# Tuning a minibinder against an archaeal cupin

The target was an archaeal cupin type-2 domain-containing protein, possibly just one domain of it.

Target sequence: MFRPVLFMEPKSMLEIGEGLKEPFSPFEVCTLDDYHIIVVRFEGSYRRHRHNRDEFFYVLKGTLEIEMELEGGPEKRVLKEGQCAVVRKGVVHRTSSPDGAIIALAEHRAISYEFL

Starting minibinder: MKKKLTKRERLEEKAKEMEKELKILSKKAGVPFQVDTDAEDPHVVLFELWRFGTKVRAKLEEMQ

Predicted structure:
């Protein structure tokens, strides 16, 4: 038997992220309908992939590099602290953070990744 | 004397634990277990197992 949470207690996503011990070990901050907001540490590179739904990125600390394989050729974006971006479904991309970053993601809870 | 696990071995052990638990949950939720646990990078395996877990829990919520 589950009891719904009617109001989420306020949380600091940055403090949550700073407490994570391992890279790529996400913490689900909350759910919002069929979506969730998660916090994760990025270090080094994440494998090339694409996903079946849009994914929102927000940099809480550090920098995140997103390399995308677009129809016009490869493109790279660098997200700094406080910046956000969306990677659209079907876009092959790779994320990296050589110096480390704490990232918030918003994505559908049933999102699937295809690795390449 | 107990052998100290490498970082990779520790992550692989954690992934095996998660896989075992999620297979049980997937049966309860009626969701087929579909995670590539043979991926080379154990961080990727753990992240994908975590994502599968959120999908299974979302399904269990629907069943209420």
């Amino acid at each position: 038997m589950f009891r719904p949470v009617l109001f989420m207690e306020p949380k600091s996503m940055l403090e949550i992220g700073e407490g994570l011990k391992e890279p790529f070990s996400p913490f689900e901050v909350c759910t919002l309908d069929d979506y969730h907001i998660i916090v994760v540490r990025f270090e080094g590179s994440y494998r090339r992939h694409r996903h079946n739904r849009d994914e929102f990125f927000y940099v809480l600390k550090g920098t995140l590099e997103i390399e995308m394989e677009l129809e016009g050729g490869p493109e790279k974006r660098v997200l700094k602290e406080g910046q956000c971006a969306v990677v659209r479904k079907g876009v092959v991309h790779r994320t990296s953070s050589p110096d480390g970053a704490i990232i918030a993601l918003a994505e559908h809870r049933a999102i699937s990744y295809e690795f390449l | 004397m107990k052998k100290k696990l490498t970082k990779r071995e520790r992550l692989e052990e954690k992934a095996k634990e998660m896989e075992k638990e999620l297979k049980i949950l997937s049966k309860k939720a009626g969701v087929p277990f579909q995670v590539d646990t043979d991926a080379e990078d154990p961080h990727v395996v753990l992240f994908e197992l975590w994502r599968f877990g959120t999908k299974v829990r979302a399904k269990l919520e629907e069943m209420q």

Nothing was measured at the bench: all structures and effects on binding were computed.

## 1. Lys7Met, Phe47Leu, Lys55Pro and Ala58Pro

One mutation fell in the binder's first helix and three in its second. The starting design had no reliable placement on the target, so the old contacts were unknown. Predicted binding deteriorated, and the start remained the working design. The mutant could not be placed either; its prolines may have disrupted the second helix.

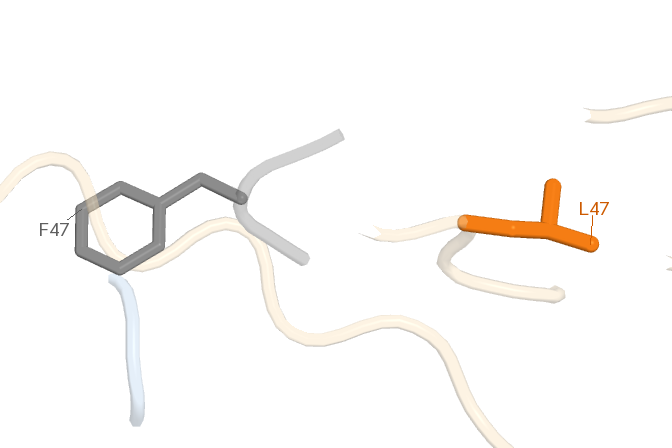
Phe47Leu, with the old binder laid onto the new pose (old side chain gray, new orange) and no target residue, blue in other close-ups, near enough to draw. These views use one predicted model apiece and draw its polar contacts as dashes; the text follows the consensus of the predictions, so the two can differ.

## 2. Arg10Lys, Phe47Trp and Gln64Val

These mutations altered both helices and the binder's tail, again without known contacts. With them in place, predicted binding was about the same, and they were dropped. The model still found no convincing pose.

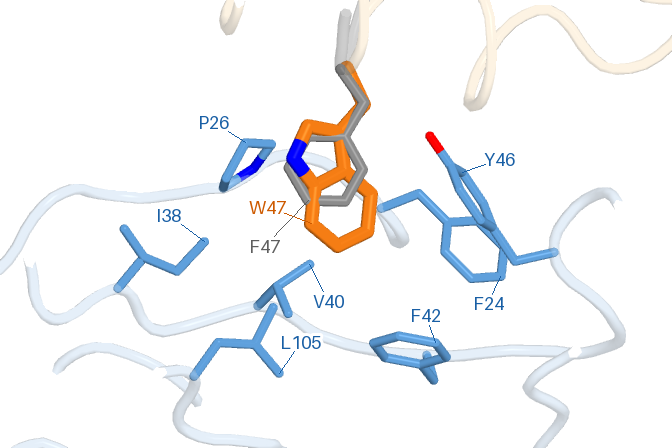
Phe47Trp with target residues including Phe24, Pro26 and Tyr46.

## 3. Glu48Asp

Binder Glu48, a second-helix residue with no established partners, was shortened by one carbon. The model rated this a better binder, and it became the working design.

A defined pose emerged: Asp48 formed a salt bridge with target Arg47, hydrogen-bonded to target Tyr46, and rested against that tyrosine and Phe115. Since the charge was unchanged, the shorter, less flexible side chain probably positioned it better.

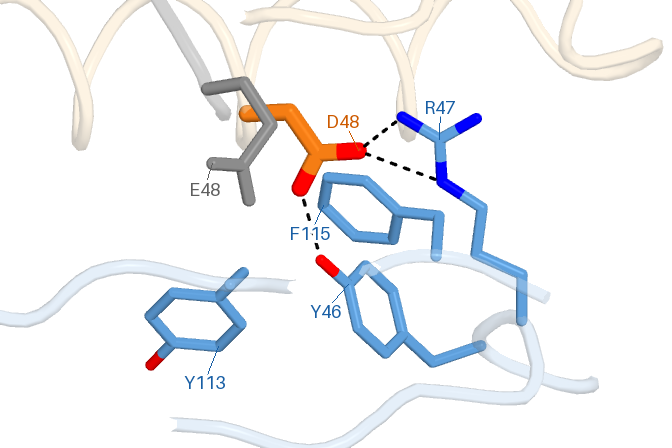
Glu48Asp with target Tyr46, Arg47, Tyr113 and Phe115.

## 4. Lys7Tyr and Phe47Tyr

Binder Lys7 had paired with target Glu22, while Phe47 nestled among target Phe24, Pro26, Ile38, Val40, Phe42 and Tyr46. Predicted binding held steady, and neither mutation was kept.

Tyr7 replaced the salt bridge with a hydrogen bond, and Tyr47 retained the patch except for Ile38 and Phe42. Binder Trp50 and Thr54 also lost contacts. Both tyrosines seemed to be passable substitutes.

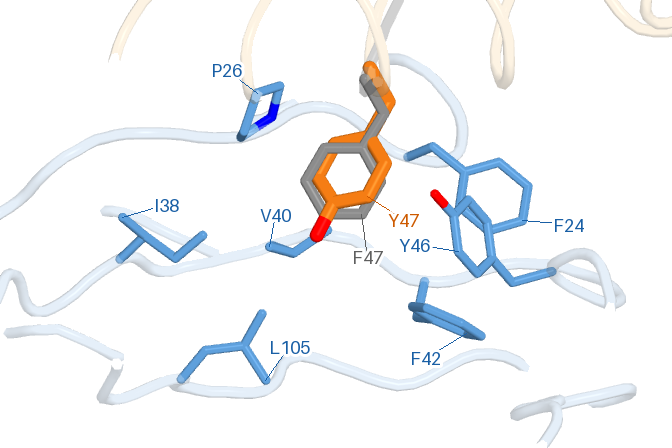
Phe47Tyr with target residues including Phe24, Pro26, Val40 and Tyr46.

## 5. Ser26Ala, Asp48Gln, Thr54Val and Lys55Arg

Binder Ser26 had no lasting partner, whereas Asp48 held target Tyr46, Arg47 and Phe115. Thr54 touched target His36 and hydrogen-bonded to the Arg109 backbone; Lys55 touched target Ala110 and hydrogen-bonded to Ser112. With these mutations in place, modelled binding was weaker than for the working design.

Gln48 kept the hydrogen bond to target Tyr46 but, being neutral, lost the salt bridge. That was a plausible cause, although the hydrogen bonds from positions 54 and 55 also disappeared.

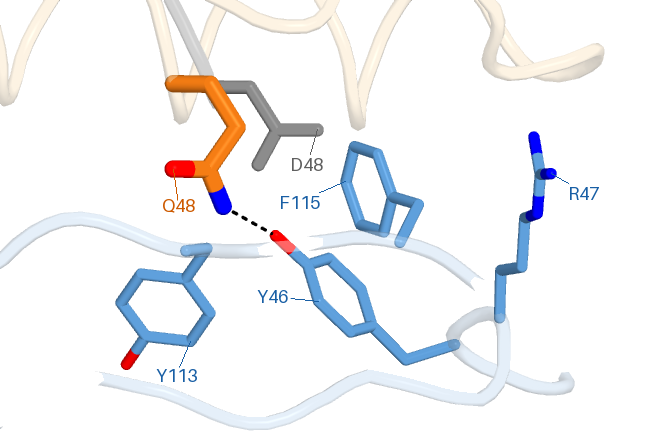
Asp48Gln with target Tyr46, Arg47, Tyr113 and Phe115.

## 6. Asp41Asn, Val44Ile, Thr54Val and Lys55Phe

Asp41, in a binder loop, had grazed target Phe24, and second-helix Val44 lay against target Phe24, Tyr46 and Arg47. Thr54 and Lys55 hydrogen-bonded to the target loop spanning Arg109 to Ser112. The mutant was predicted to be a better binder, and all four mutations were carried forward.

Asn41 stayed peripheral, and Ile44 touched target Phe24 and Tyr46. Val54 leaned on target His36 and Arg109, Phe55 covered target Ala110 and Ser112, and binder Ala58 also reached Ala110. Nonpolar packing may have suited this loop better than hydrogen bonds that compete with water, though no mutation was tested alone.

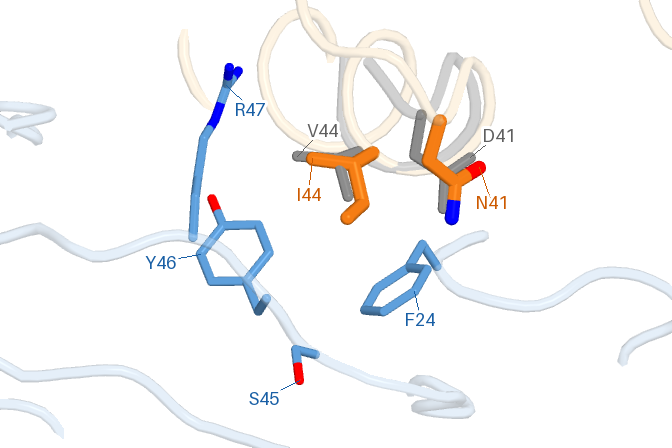
Val44Ile and Asp41Asn with target Phe24, Ser45, Tyr46 and Arg47.

## 7. Ala39Gln, Asn41Leu and Phe55Tyr

Binder loop residues Ala39 and Asn41 had brushed target Arg47 and Phe24, respectively, while Phe55 covered target Ala110 and Ser112. Predicted binding deteriorated sharply versus the working design.

Neither new loop residue held a contact, and Tyr55 kept the same partners as phenylalanine. Target Arg47 lost a hydrogen bond with binder Asp36 but gained contact with binder Glu40. These modest shifts did not explain so large a drop.

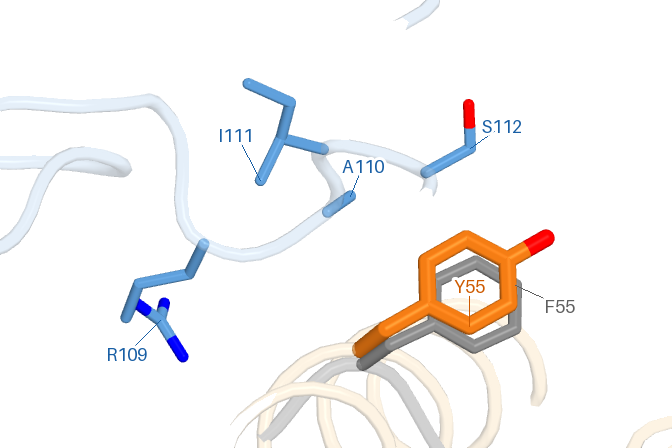
Phe55Tyr with target Arg109, Ala110, Ile111 and Ser112.

## 8. Ile44Leu, Phe47Trp, Trp50His and Ala58Ile

Binder Ile44 and Phe47 had shared target Phe24 and Tyr46. Trp50 lay on target Pro26, His36 and Ile38, and Ala58 on target Arg109 and Ala110. With all four replaced, computed binding was far weaker, and the mutant was discarded.

No dependable pose remained. Larger side chains at 47 and 58 might have crowded the helix off the surface, but the effects could not be separated.

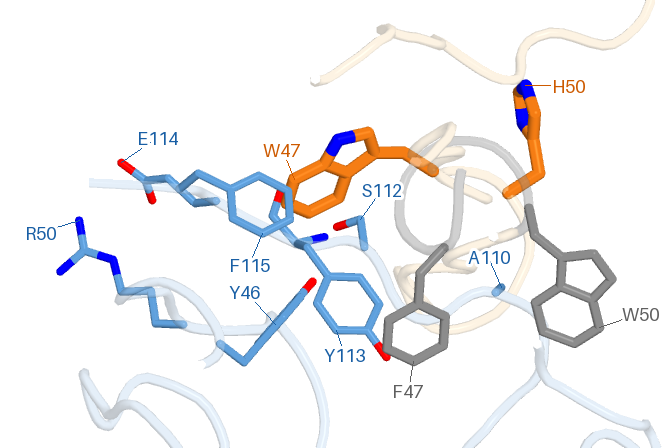
Phe47Trp and Trp50His, laid onto the earlier design's pose, with target residues including Tyr46, Tyr113 and Phe115.

## 9. Ala39Gln, Asp48Glu and Arg51Phe

Binder Ala39 had skimmed target Arg47, the salt-bridge partner of Asp48. Second-helix Arg51 paired with target Glu55 and Glu107 and hydrogen-bonded to target Tyr113. The model judged this a much worse binder than the working design.

It could no longer be placed with confidence. Restoring glutamate at 48 was the natural suspect, because that reversed the single mutation that had first produced a defined pose.

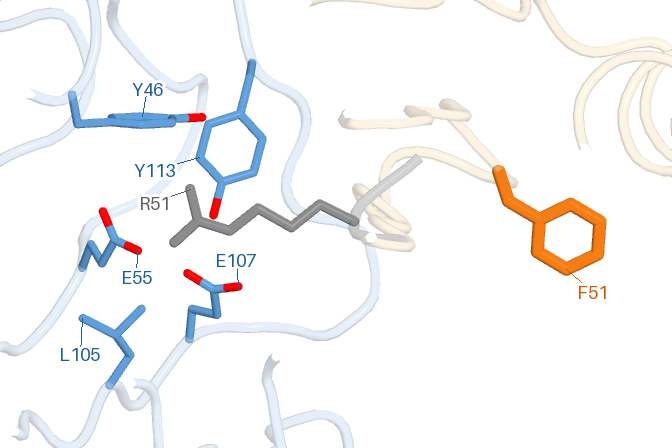
Arg51Phe, laid onto the earlier design's pose, with target residues including Glu55, Glu107 and Tyr113.

## 10. His43Tyr and Asp48His

His43, early in the binder's second helix, had rested on target Glu22, Pro23 and Phe24, while Asp48 engaged target Tyr46, Arg47 and Phe115. Predicted binding fell steeply versus the working design.

The pose became uncertain. Histidine could not supply a negative charge for target Arg47, which probably mattered, although the bulkier ring at 43 may have contributed.

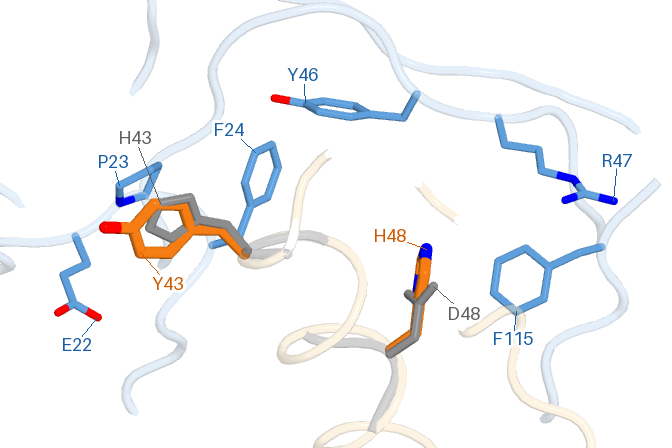
His43Tyr and Asp48His with target Glu22, Pro23, Phe24, Tyr46, Arg47 and Phe115.

## 11. Lys2Asn

Lys2, near the binder's N-terminus, had no persistent contact with the target. With Lys2Asn in place, expected binding was about the same, and the working design stood. Asn2 found no partner either, consistent with a position outside the interface.

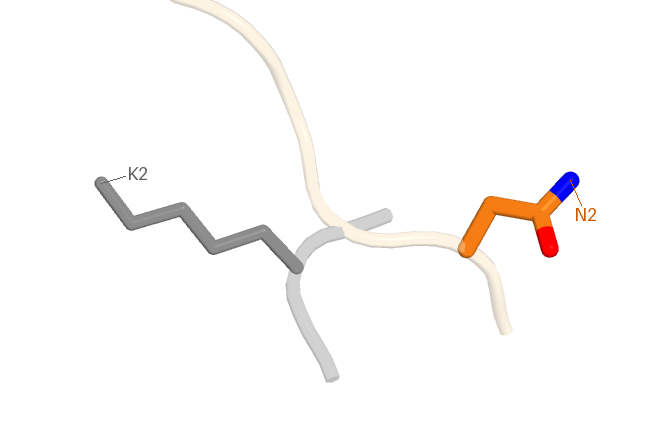
Lys2Asn, with the old binder laid onto the new pose and no target residue close enough to draw.

## 12. Phe47Tyr and Phe55Glu

Binder Phe47 had sat among target Phe24, Pro26, Phe42 and Tyr46, and Phe55 against target Ala110 and Ser112. The prediction was for a far worse binder, so the pair was dropped.

No clear pose survived. Because Tyr47 had been tolerated in mutant 4, suspicion fell on Glu55, whose charge would be costly to bury against an alanine.

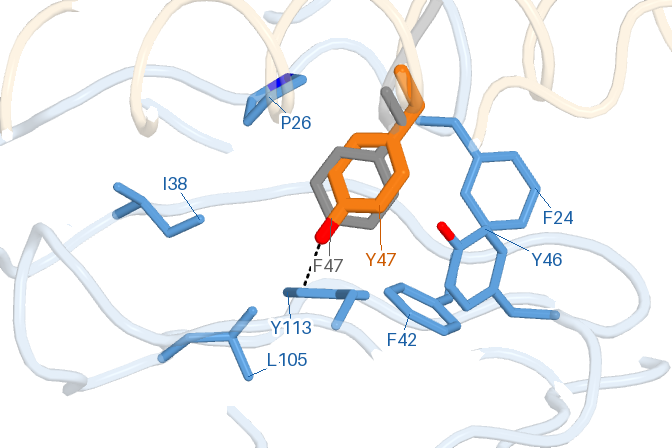
Phe47Tyr with target residues including Phe24, Pro26, Phe42 and Tyr46.

## 13. Phe47Lys

Binder Phe47, in that same largely aromatic target patch, was now changed alone. Modelled binding deteriorated severely versus the working design.

The mutant had no trustworthy pose. Lysine removed the ring and brought a charge into hydrophobic surroundings, suggesting that this position served as an anchor.

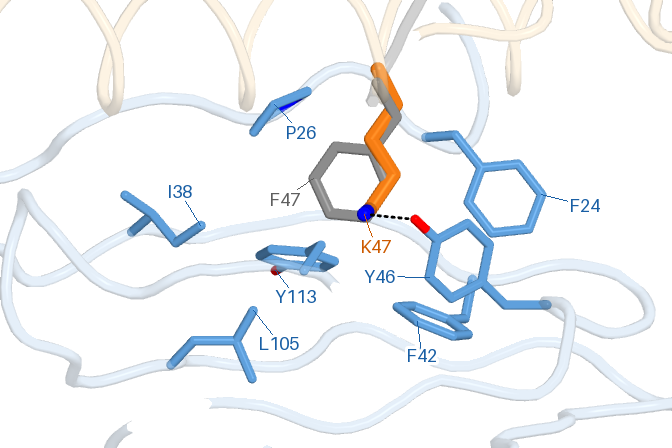
Phe47Lys with target residues including Phe24, Pro26, Phe42 and Tyr46.

## 14. Ile44Tyr and Val54Thr

Binder Ile44 had touched target Phe24 and Tyr46, and Val54 target His36 and Arg109. With both mutations in place, predicted binding was weaker, and neither was kept.

Tyr44 retained its neighbors and added a hydrogen bond to the backbone of target Ser45, while Thr54 lost target Arg109. The new bond may not have repaid the added bulk at 44 or the reduced packing at 54.

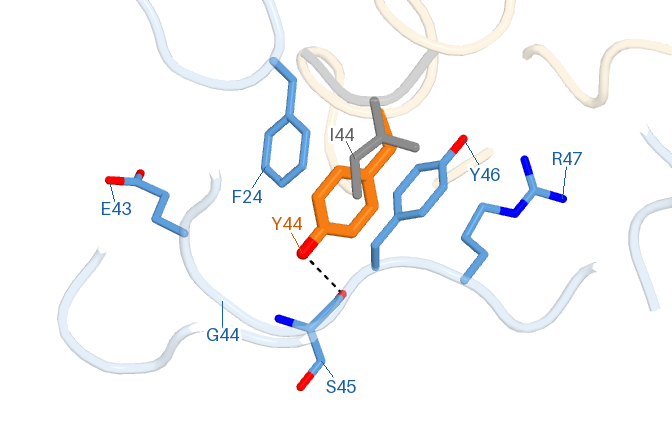
Ile44Tyr with target residues including Phe24, Ser45 and Tyr46.

## 15. Trp50Tyr and Arg51Met

Binder Trp50 had spanned target Pro26, His36 and Ile38. Arg51 made salt bridges to target Glu55 and Glu107 and a hydrogen bond to target Tyr113. This was computed to be a better binder and became the working design.

Tyr50 touched only target Pro26, while Met51 settled against target Ile38 and Tyr113. Binder Phe47 exchanged target Phe42 for Tyr113, and binder Asp36 let go of target Arg47. Despite the lost salt bridges, methionine may have helped by filling a partly hydrophobic site without stripping water from a charge, though Tyr50 could also have been responsible.

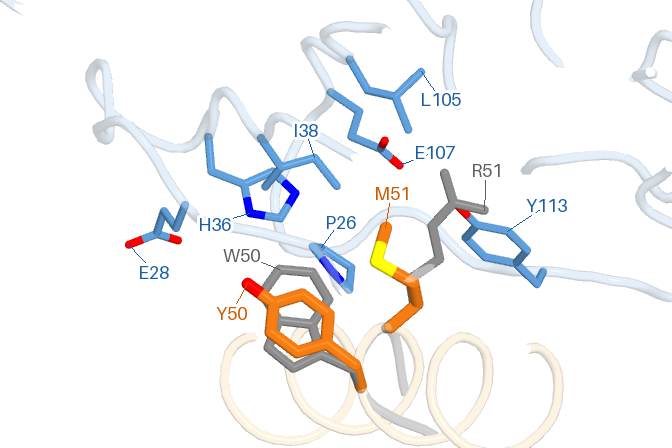
Arg51Met and Trp50Tyr with target residues including Pro26, Ile38, Glu107 and Tyr113.

## 16. His43Asn, Asp48Tyr and Val54Leu

Binder His43 had hydrogen-bonded to target Glu22, Asp48 held target Tyr46 and Arg47, and Val54 met target His36 and Arg109. Predicted binding dropped far below that of the working design.

The model could not settle on a pose. Losing the aspartate was again a likely cause, although either accompanying mutation could have added to the damage.

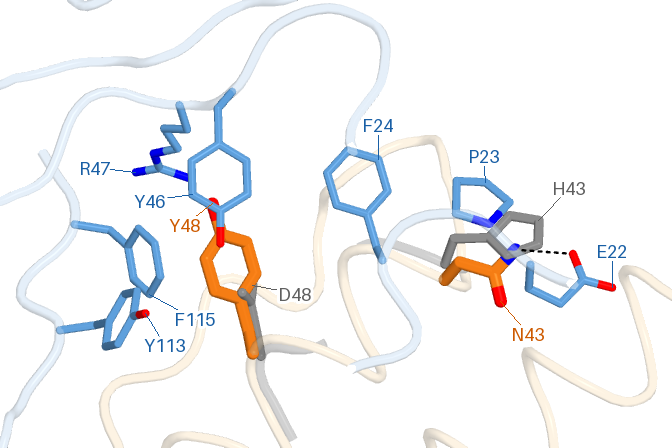
Asp48Tyr and His43Asn with target residues including Glu22, Phe24, Tyr46 and Arg47.

## 17. Ser26Ala, Gln34Asn and Phe47Tyr

The binder's first-helix Ser26 and loop residue Gln34 had no stable partners, while Phe47 touched target Phe24, Pro26, Tyr46 and Tyr113. With these mutations in place, predicted binding was stronger, and all three were kept.

Tyr47 preserved those contacts, reached target Val40 and hydrogen-bonded to target Tyr113, whose backbone also bonded to binder Asn34. Ala26 remained unengaged, and binder His43 lost its hydrogen bond to target Glu22. Unlike in mutants 4 and 12, the ring at 47 already touched Tyr113 beforehand, perhaps giving the hydroxyl a ready partner. Its contribution was not isolated, however.

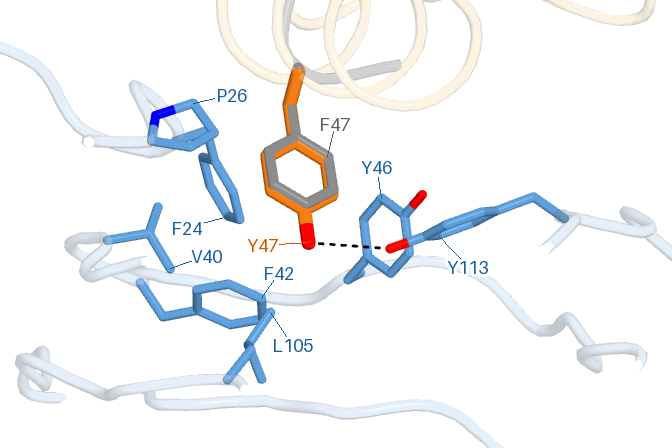
Phe47Tyr with target residues including Phe24, Val40, Tyr46 and Tyr113.

## What this target wants from a binder

Mutant 17 was the best design overall, with a confidently modelled interface and far better predicted binding than the start.

Final sequence: MKKKLTKRERLEEKAKEMEKELKILAKKAGVPFNVDTDAENPHIVLYDLYMFGVFVRAKLEEMQ

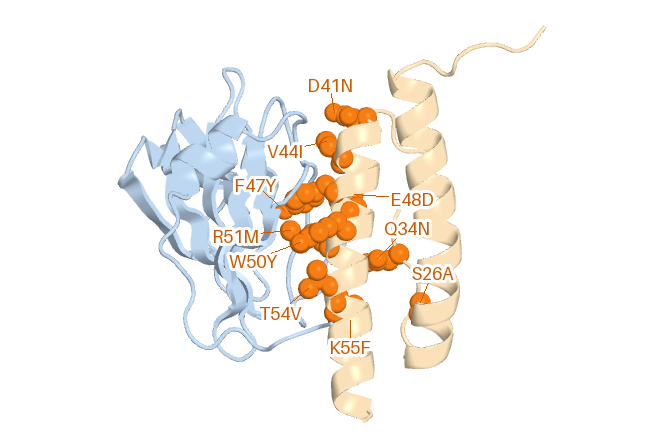
The final complex, with the target pale blue, the binder pale orange and side chains that differ from the start as orange spheres.

The predictions favored an interface carried by the binder's second helix, with the clearest evidence at two neighboring positions. Position 47 called for phenylalanine or tyrosine against target Phe24, Pro26 and Tyr46. Position 48 called for aspartate, a short acid able to engage target Tyr46 and Arg47 together.

Support for the rest came from combined mutations. These favored nonpolar side chains: Ile44 on target Phe24 and Tyr46, Met51 on target Ile38 and Tyr113, Val54 on target His36 and Arg109, and Phe55 on target Ala110 and Ser112. Alongside them came Tyr50 on target Pro26 and Asn34 at the backbone of target Tyr113. At the edges, unchanged binder Lys7 and His43 met target Glu22, while binder Ala58 and Glu61 met target Arg109.

The predictions argued against lysine at 47 and against replacing Asp48, even with glutamate. Less directly, they discouraged an acid at 55 and prolines in the second helix. Extra hydrogen bonds and salt bridges did not guarantee better predicted binding; the preferred design combined a mostly hydrophobic helix face with a few well-placed polar groups.